The target is a DUF1987 domain-containing protein from a Bacteroidales bacterium.

Target sequence: MKDLRIEGTKYTPEIIFDCTNKHFSISGNSRPENADAFFKEVFNWFEINGEEVMKLDAVGLIIDLEYFNSSSSKQILNILYKLEYLNPNNTVIKWYYDDEDEEILDAGKEFEEVTSLSFEFHKKR

Starting minibinder sequence: MSRMERLLDLLDRQLEDFEDAEFDSEKIYELQYRIYRRMLERLEEFLETADGEDAERLREGIRRIRAVLEELERGRERYVARRRAAEGGSQ

Predicted structure:
């Protein structure tokens, strides 16, 4: 049993995937210099813990990003597809947006359009 | 920072690594196209009431997004062509 805990920086998000406490979040900023390298640890975690994720009766993935670049969009979508594959019926994407950042809300709507997952849109502040 | 300025800043952030991003599925191309298309629509809305320097910044942003949308279309076509060649040429 292993959780994933990556501390956020100015350029890279905080990531917490914890099956025991059913807490899944990606927050902060995602502008890594090499998104494939940064997110490799996340996909390795899914390889090791996929069966645990399949067994969960609820997966609420919090997406709370202020900024993200094009390569991060690819990585986020692939995380969503991993969850769609592993546990489609119990996964909800909780997409957070600041009232001032309608563009983040718009992006979330586009992620929703290209997946089969249920989304909730949460206005913060 | 105004809503126009936040949108232009977001565009700059999205474009920082656009040419370096490797897209490996049609769904990624679809997502990126949708995101930039929406940003284009918002820039055009701001332009309807802008003048002077603000209008020039918006026109530059629109030009950049249109170039990105064209490259996404070409990139998707190249991706599809490579995939079809791989599927059909493995005999």
């Amino acid at each position: 049993m292993k959780d994933l805990r990556i501390e956020g920086t100015k350029y890279t998000p905080e990531i917490i995937f914890d099956c025991t406490n059913k807490h899944f979040s990606i927050s902060g900023n995602s502008r890594p210099e090499n998104a494939d390298a940064f997110f490799k640890e996340v996909f390795n975690w899914f390889e090791i813990n996929g069966e645990e994720v399949m067994k969960l009766d609820a997966v609420g993935l919090i997406i709370d990003l202020e900024y993200f670049n094009s390569s991060s969009s690819k990585q986020i979508l692939n995380i969503l597809y991993k969850l769609e594959y592993l546990n489609p019926n119990n996964t909800v994407i909780k997409w957070y947006y600041d009232d001032e950042d309608e563009e983040i809300l718009d992006a979330g709507k586009e992620f929703e359009e290209v997946t089969s997952l249920s989304f909730e849109f949460h206005k913060k502040r | 920072m105004s809503r126009m300025e936040r949108l232009l800043d977001l565009l700059d952030r999205q474009l920082e690594d656009f040419e370096d991003a490797e897209f490996d599925s049609e769904k990624i191309y679809e997502l990126q196209y949708r995101i930039y298309r929406r940003m284009l629509e918002r820039l055009e809305e701001f332009l309807e009431t802008a003048d002077g320097e603000d209008a020039e910044r918006l026109r530059e942003g629109i030009r950049r997004i249109r170039a990105v949308l064209e490259e996404l279309e070409r990139g998707r076509e190249r991706y599809v062509a490579r995939r079809r060649a791989a599927e059909g040429g493995s005999q």

All structures and binding outcomes described here are computational predictions, not measurements.

The L10V+R13G+D17I mutant is predicted to bind far less avidly than the starting design, which serves as the template. Binder Asp17 originally hydrogen-bonds to target Asn69, Ser70 and Ser71, whereas Ile17 only grazes target Pro32. Gly13 gives up packing against target Arg31 and Tyr67, and Val10 shifts from target Glu103 to Tyr67. Losing the polar network is a plausible cause, although the three effects cannot be separated.

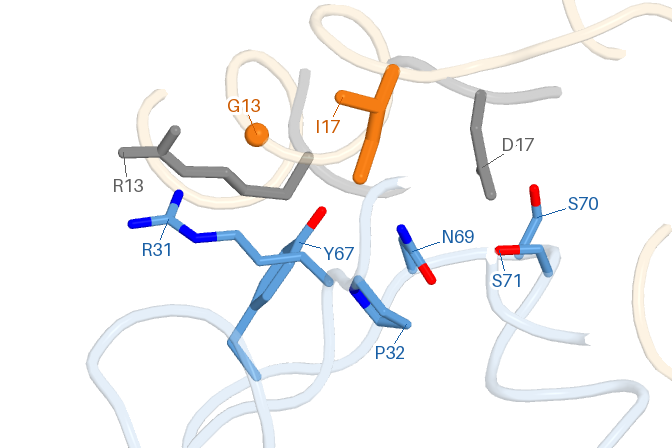
D17I and R13G near target Arg31, Tyr67, Asn69 and Ser71, with old side chains in gray, new ones in orange and target residues in blue. In every panel, a dashed line is a polar contact in that particular model; the text follows the consensus of the predictions, so the two can differ.

With R38Y, computed binding comes out weaker than for the template. Binder Arg38 rests against target Asp106; the tyrosine keeps this contact and also reaches target Glu103. Removing a positive charge beside these acidic residues may outweigh the added packing. Binder Asp17 also loses its hydrogen bonds to the target backbone.

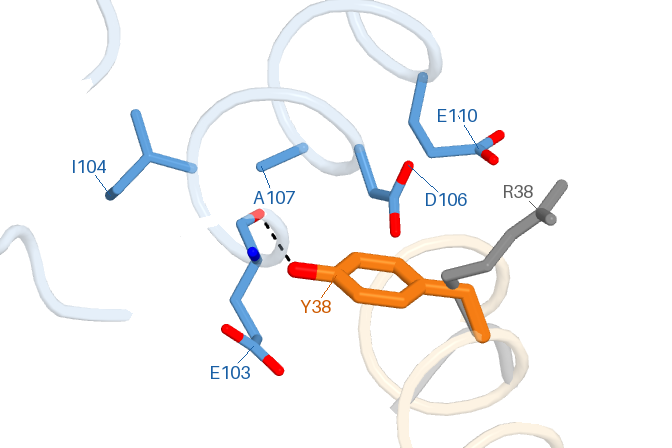
R38Y beside target Glu103, Asp106 and Glu110.

Applied to the template, Q14L+L31F is roughly binding-neutral in the prediction and is not retained. Binder Leu14 trades the glutamine's hydrogen bonds to target Phe68 and Ser70 for contact with target Tyr67. Phe31 keeps target Glu110 and Phe111 but loses Leu77 and Val114. A new salt bridge from binder Asp17 to target Arg31 may offset these losses.

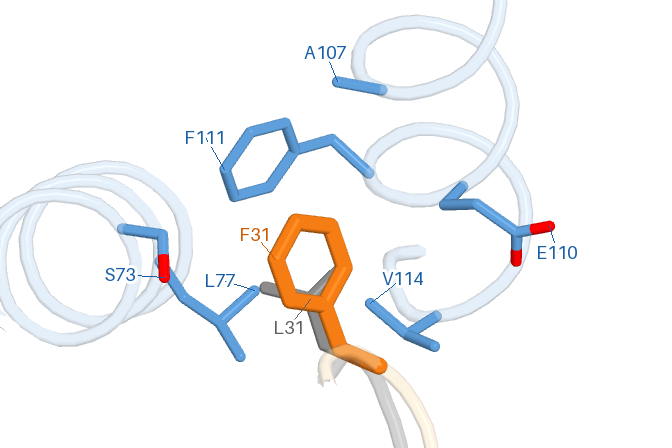
L31F among target Leu77, Glu110, Phe111 and Val114.

Relative to the template, A21F+L31A is predicted to strongly disfavor complex formation. In the template, binder Ala21 touches target Ser71, and binder Leu31 sits among target Leu77, Glu110, Phe111 and Val114. The mutant cannot be placed reliably on the target, so its contacts are unknown. Alanine may underfill this largely hydrophobic patch, or the bulky phenylalanine may fit poorly in the binder's loop.

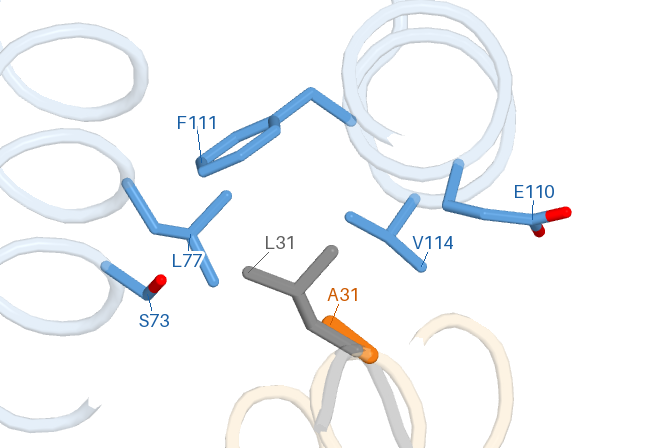
L31A overlaid on the template's pose, near target Leu77, Phe111 and Val114.

In the model, R3T+L10A+R42Q renders the binder far less sticky toward the target. Binder Arg3 and Arg42 both form salt bridges with target Glu102, and Arg42 also pairs with target Asp106. Thr3 makes no lasting contact, Gln42 offers only a hydrogen bond to target Asp106, and Ala10 still touches target Glu103. Lost charge complementarity with this acidic helix probably contributes.

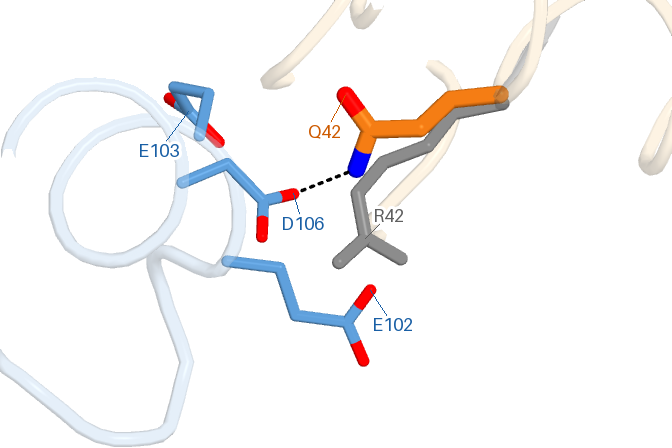
R42Q facing target Glu102, Glu103 and Asp106.

The prediction suggests that the D17G+F23L mutant binds less strongly than the template. Binder Gly17 lacks the aspartate's hydrogen bonds to target Asn69, Ser70 and Ser71, while Leu23 only brushes target Lys74, against which the phenylalanine lies. Either loss could matter, and glycine may also loosen the binder's first helix.

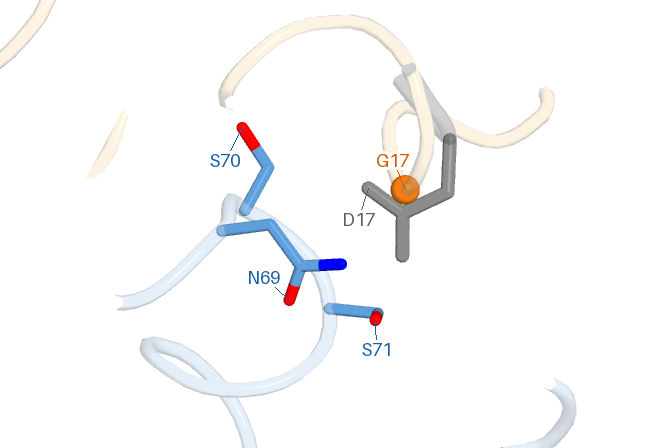
D17G next to target Asn69, Ser70 and Ser71.

The I28V mutant is expected to bind more avidly than the template. Ile28, in the binder's second helix, contacts target Lys74 and Leu77, whereas valine touches only Lys74. Meanwhile, binder Arg13, Gln14 and Asp17 gain contacts with target Tyr67, and some hydrogen bonds to target Ser70 and Ser71 disappear. The smaller side chain may let the binder settle differently. This mutant becomes the template.

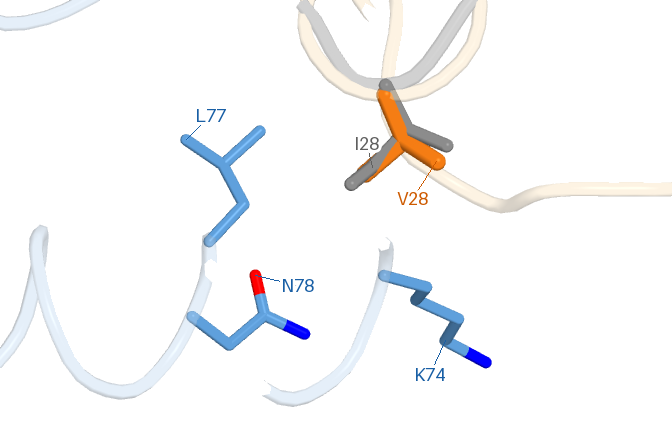
I28V near target Lys74, Leu77 and Asn78.

With Q32N+Y36L+R42N, modelled binding comes out weaker than for the template. Binder Gln32 and Tyr36 both hydrogen-bond to target Ser70; the shorter Asn32 bonds to target Ser73 instead, and Leu36 has no stable partner. Binder Asn42 replaces salt bridges with hydrogen bonds to target Glu103 and Asp106. Both the lost serine contacts and the lost charge may be costly.

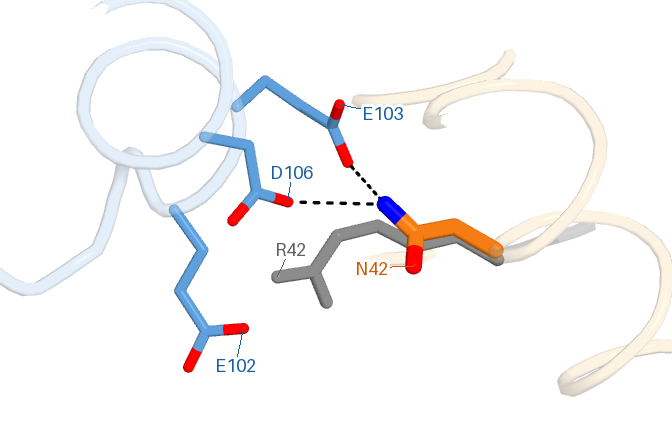
R42N opposite target Glu102, Glu103 and Asp106.

Applied to the template, I35L+R42K favors predicted binding, and both substitutions are carried forward. Binder Leu35 lies against target Ala107 and Glu110, as isoleucine does. Lys42 preserves the positive charge, pairing with target Glu103 and Asp106 rather than Glu102 and Asp106. Binder Arg38 gains a salt bridge to target Glu110, and binder Asp24 a hydrogen bond to target Asn78. These additions may explain the gain, which neither substitution can claim alone.

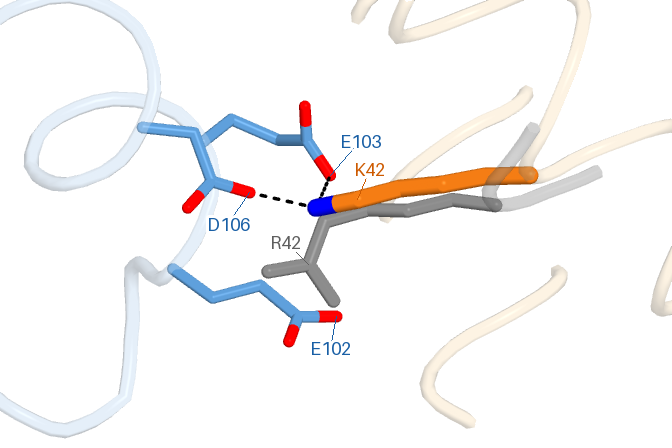
R42K alongside target Glu102, Glu103 and Asp106.

Relative to the template, R13M seems to disfavor complex formation in the model. Binder Arg13 lies against target Tyr67 and hydrogen-bonds to it through the backbone. Methionine touches target Arg31 and Tyr67 but lacks that bond, and binder Asp17 loses its salt bridge to target Arg31. The added packing apparently does not repay these polar losses.

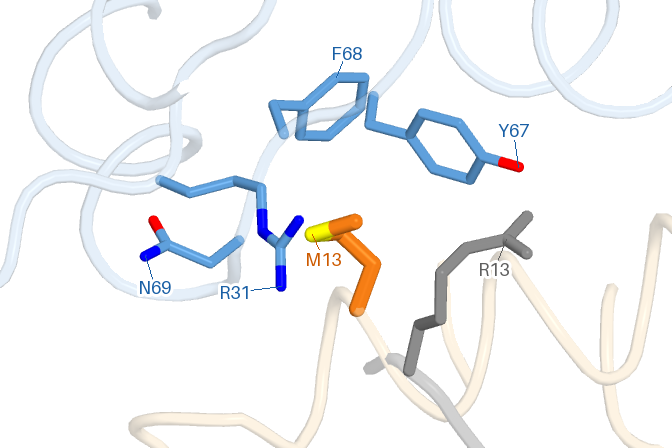
R13M near target Arg31, Tyr67 and Asn69.

As modelled, L10H+A21I+Y36W renders the binder stickier toward the target, and this mutant becomes the template. His10 keeps the leucine's contacts with target Tyr67 and Glu103, and Trp36 preserves the hydrogen bond to target Ser70. In the binder's loop, Ile21 reaches that same serine where alanine has no persistent contact, and the Glu22 backbone bonds to target Lys74. Better loop seating may help, but no substitution is tested alone.

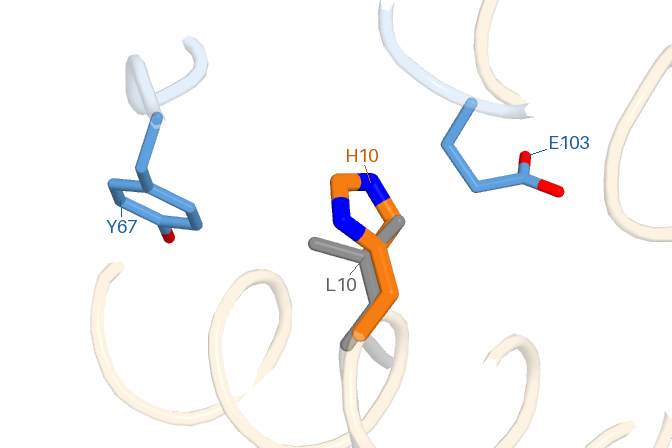
L10H with target Tyr67 and Glu103.

It appears from the prediction that the Q32I mutant binds about as strongly as the template, which stays unchanged. Binder Gln32 hydrogen-bonds to target Ser73 and the Ser70 backbone, whereas isoleucine nestles against target Ser70 and Lys74. Nonpolar packing seems to compensate for the lost bonds.

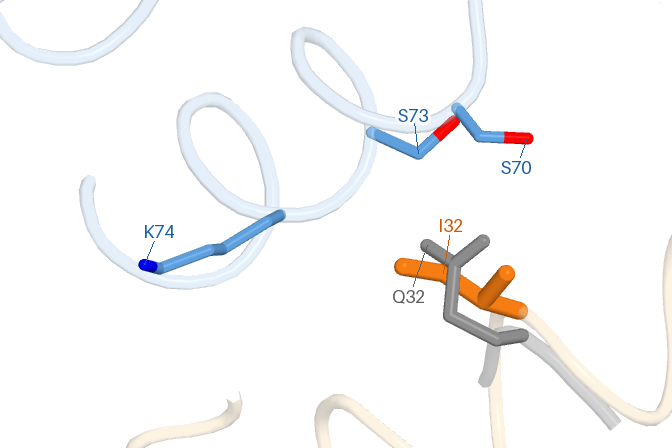
Q32I beside target Ser70, Ser73 and Lys74.

The L7I+K27R+L31F mutant is expected to bind far less avidly than the template. Binder Ile7 moves from target Glu103 to Glu102, Arg27 adds a hydrogen bond to target Tyr81, and Phe31 loses target Ser73. Binder Glu22, Asp24 and Glu30 also lose contacts with target Lys74, Asn78 and Val114, respectively. The larger side chains may together displace the binder's loop and second helix, but L31F also occurs in a neutral mutant and cannot be blamed alone.

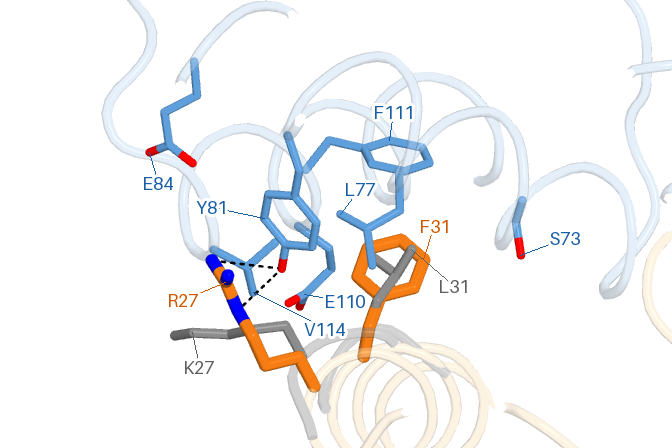
L31F and K27R near target Leu77, Tyr81, Phe111 and Val114.

With E71R, computed binding comes out about equal to the template's, and the substitution is not kept. Position 71 lies in the binder's third helix, where neither glutamate nor arginine consistently touches the target. This probably explains why reversing the charge matters so little.

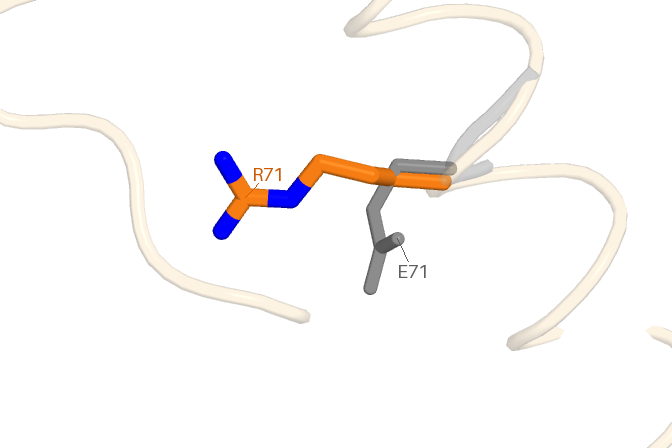
E71R, with no target residue close enough to be drawn.

Applied to the template, Q14W+E19Y is predicted to disfavor binding. Binder Trp14 keeps the hydrogen bond to the target Phe68 backbone but packs along target Phe68, Asn69 and Ser70 instead of Tyr67. Tyr19 loses the glutamate's marginal contacts with target Glu33 and Ser71. Binder Asp17 leaves its bonds to target Arg31 and Tyr67 for Asn69, Ser70 and Ser71, suggesting that the bulky indole shifts the first helix unfavorably.

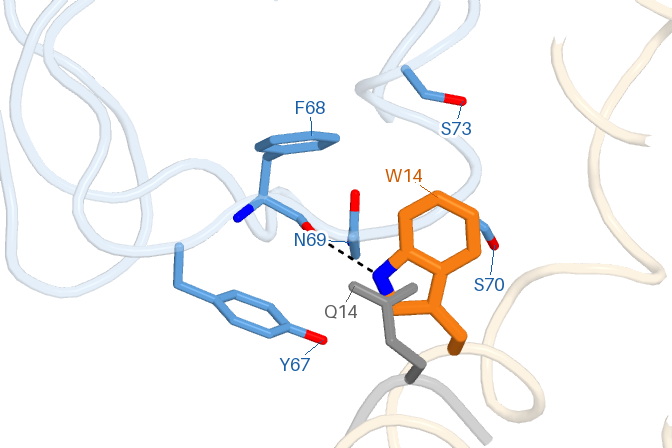
Q14W along target Tyr67, Phe68, Asn69 and Ser70.

Relative to the template, L7F+R13M seems to leave modelled complex formation unaffected, and neither substitution is adopted. Binder Phe7 touches target Glu103 just as leucine does. Met13 contacts target Arg31 and Tyr67 and this time retains the backbone hydrogen bond to the tyrosine. That may explain the contrast with R13M alone, although the template also differs and Phe7 could contribute.

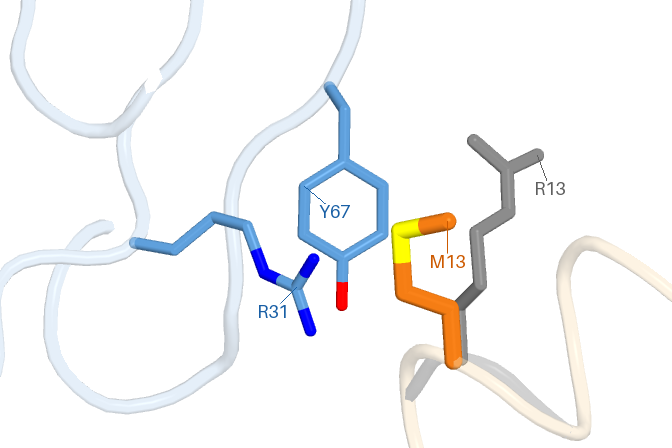
R13M with target Arg31 and Tyr67.

The best design overall is L10H+A21I+I28V+I35L+Y36W+R42K. It is predicted to bind far better than the starting design, with a confidently modelled interface.

Final sequence: MSRMERLLDHLDRQLEDFEDIEFDSEKVYELQYRLWRRMLEKLEEFLETADGEDAERLREGIRRIRAVLEELERGRERYVARRRAAEGGSQ

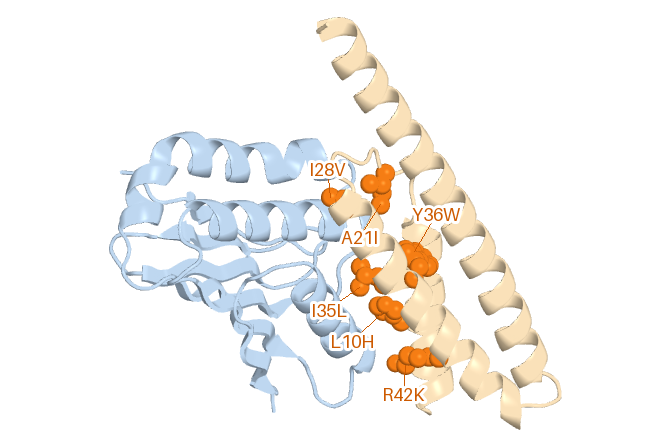
The final complex, with the target in pale blue, the binder in pale orange and substituted side chains as orange spheres.

The predictions favor a binder that meets the target's acidic helix with positive charge: binder Arg3, Arg34, Arg38 and Lys42 together pair with target Glu102, Glu103, Asp106 and Glu110. Nearby, they favor moderately sized aliphatic side chains, with binder Leu31 on target Leu77, Phe111 and Val114, Leu35 on target Ala107, and valine rather than isoleucine at binder position 28, beside target Lys74.

Along target Tyr67 to Ser70, the preferred surface mixes packing with hydrogen bonding, supplied by binder His10, Arg13, Gln14, Asp17, Ile21, Gln32 and Trp36. Asp17 also pairs with target Arg31, and binder position 32 accepts isoleucine as well. The binder's loop adds hydrogen bonds to target Lys74 and Asn78.

The predictions argue against removing the positive charge at binder position 38 or 42, replacing Asp17, shrinking Leu31 to alanine or placing tryptophan at position 14. Of these, only the change at position 38 is tested alone, so the other cautions are less certain.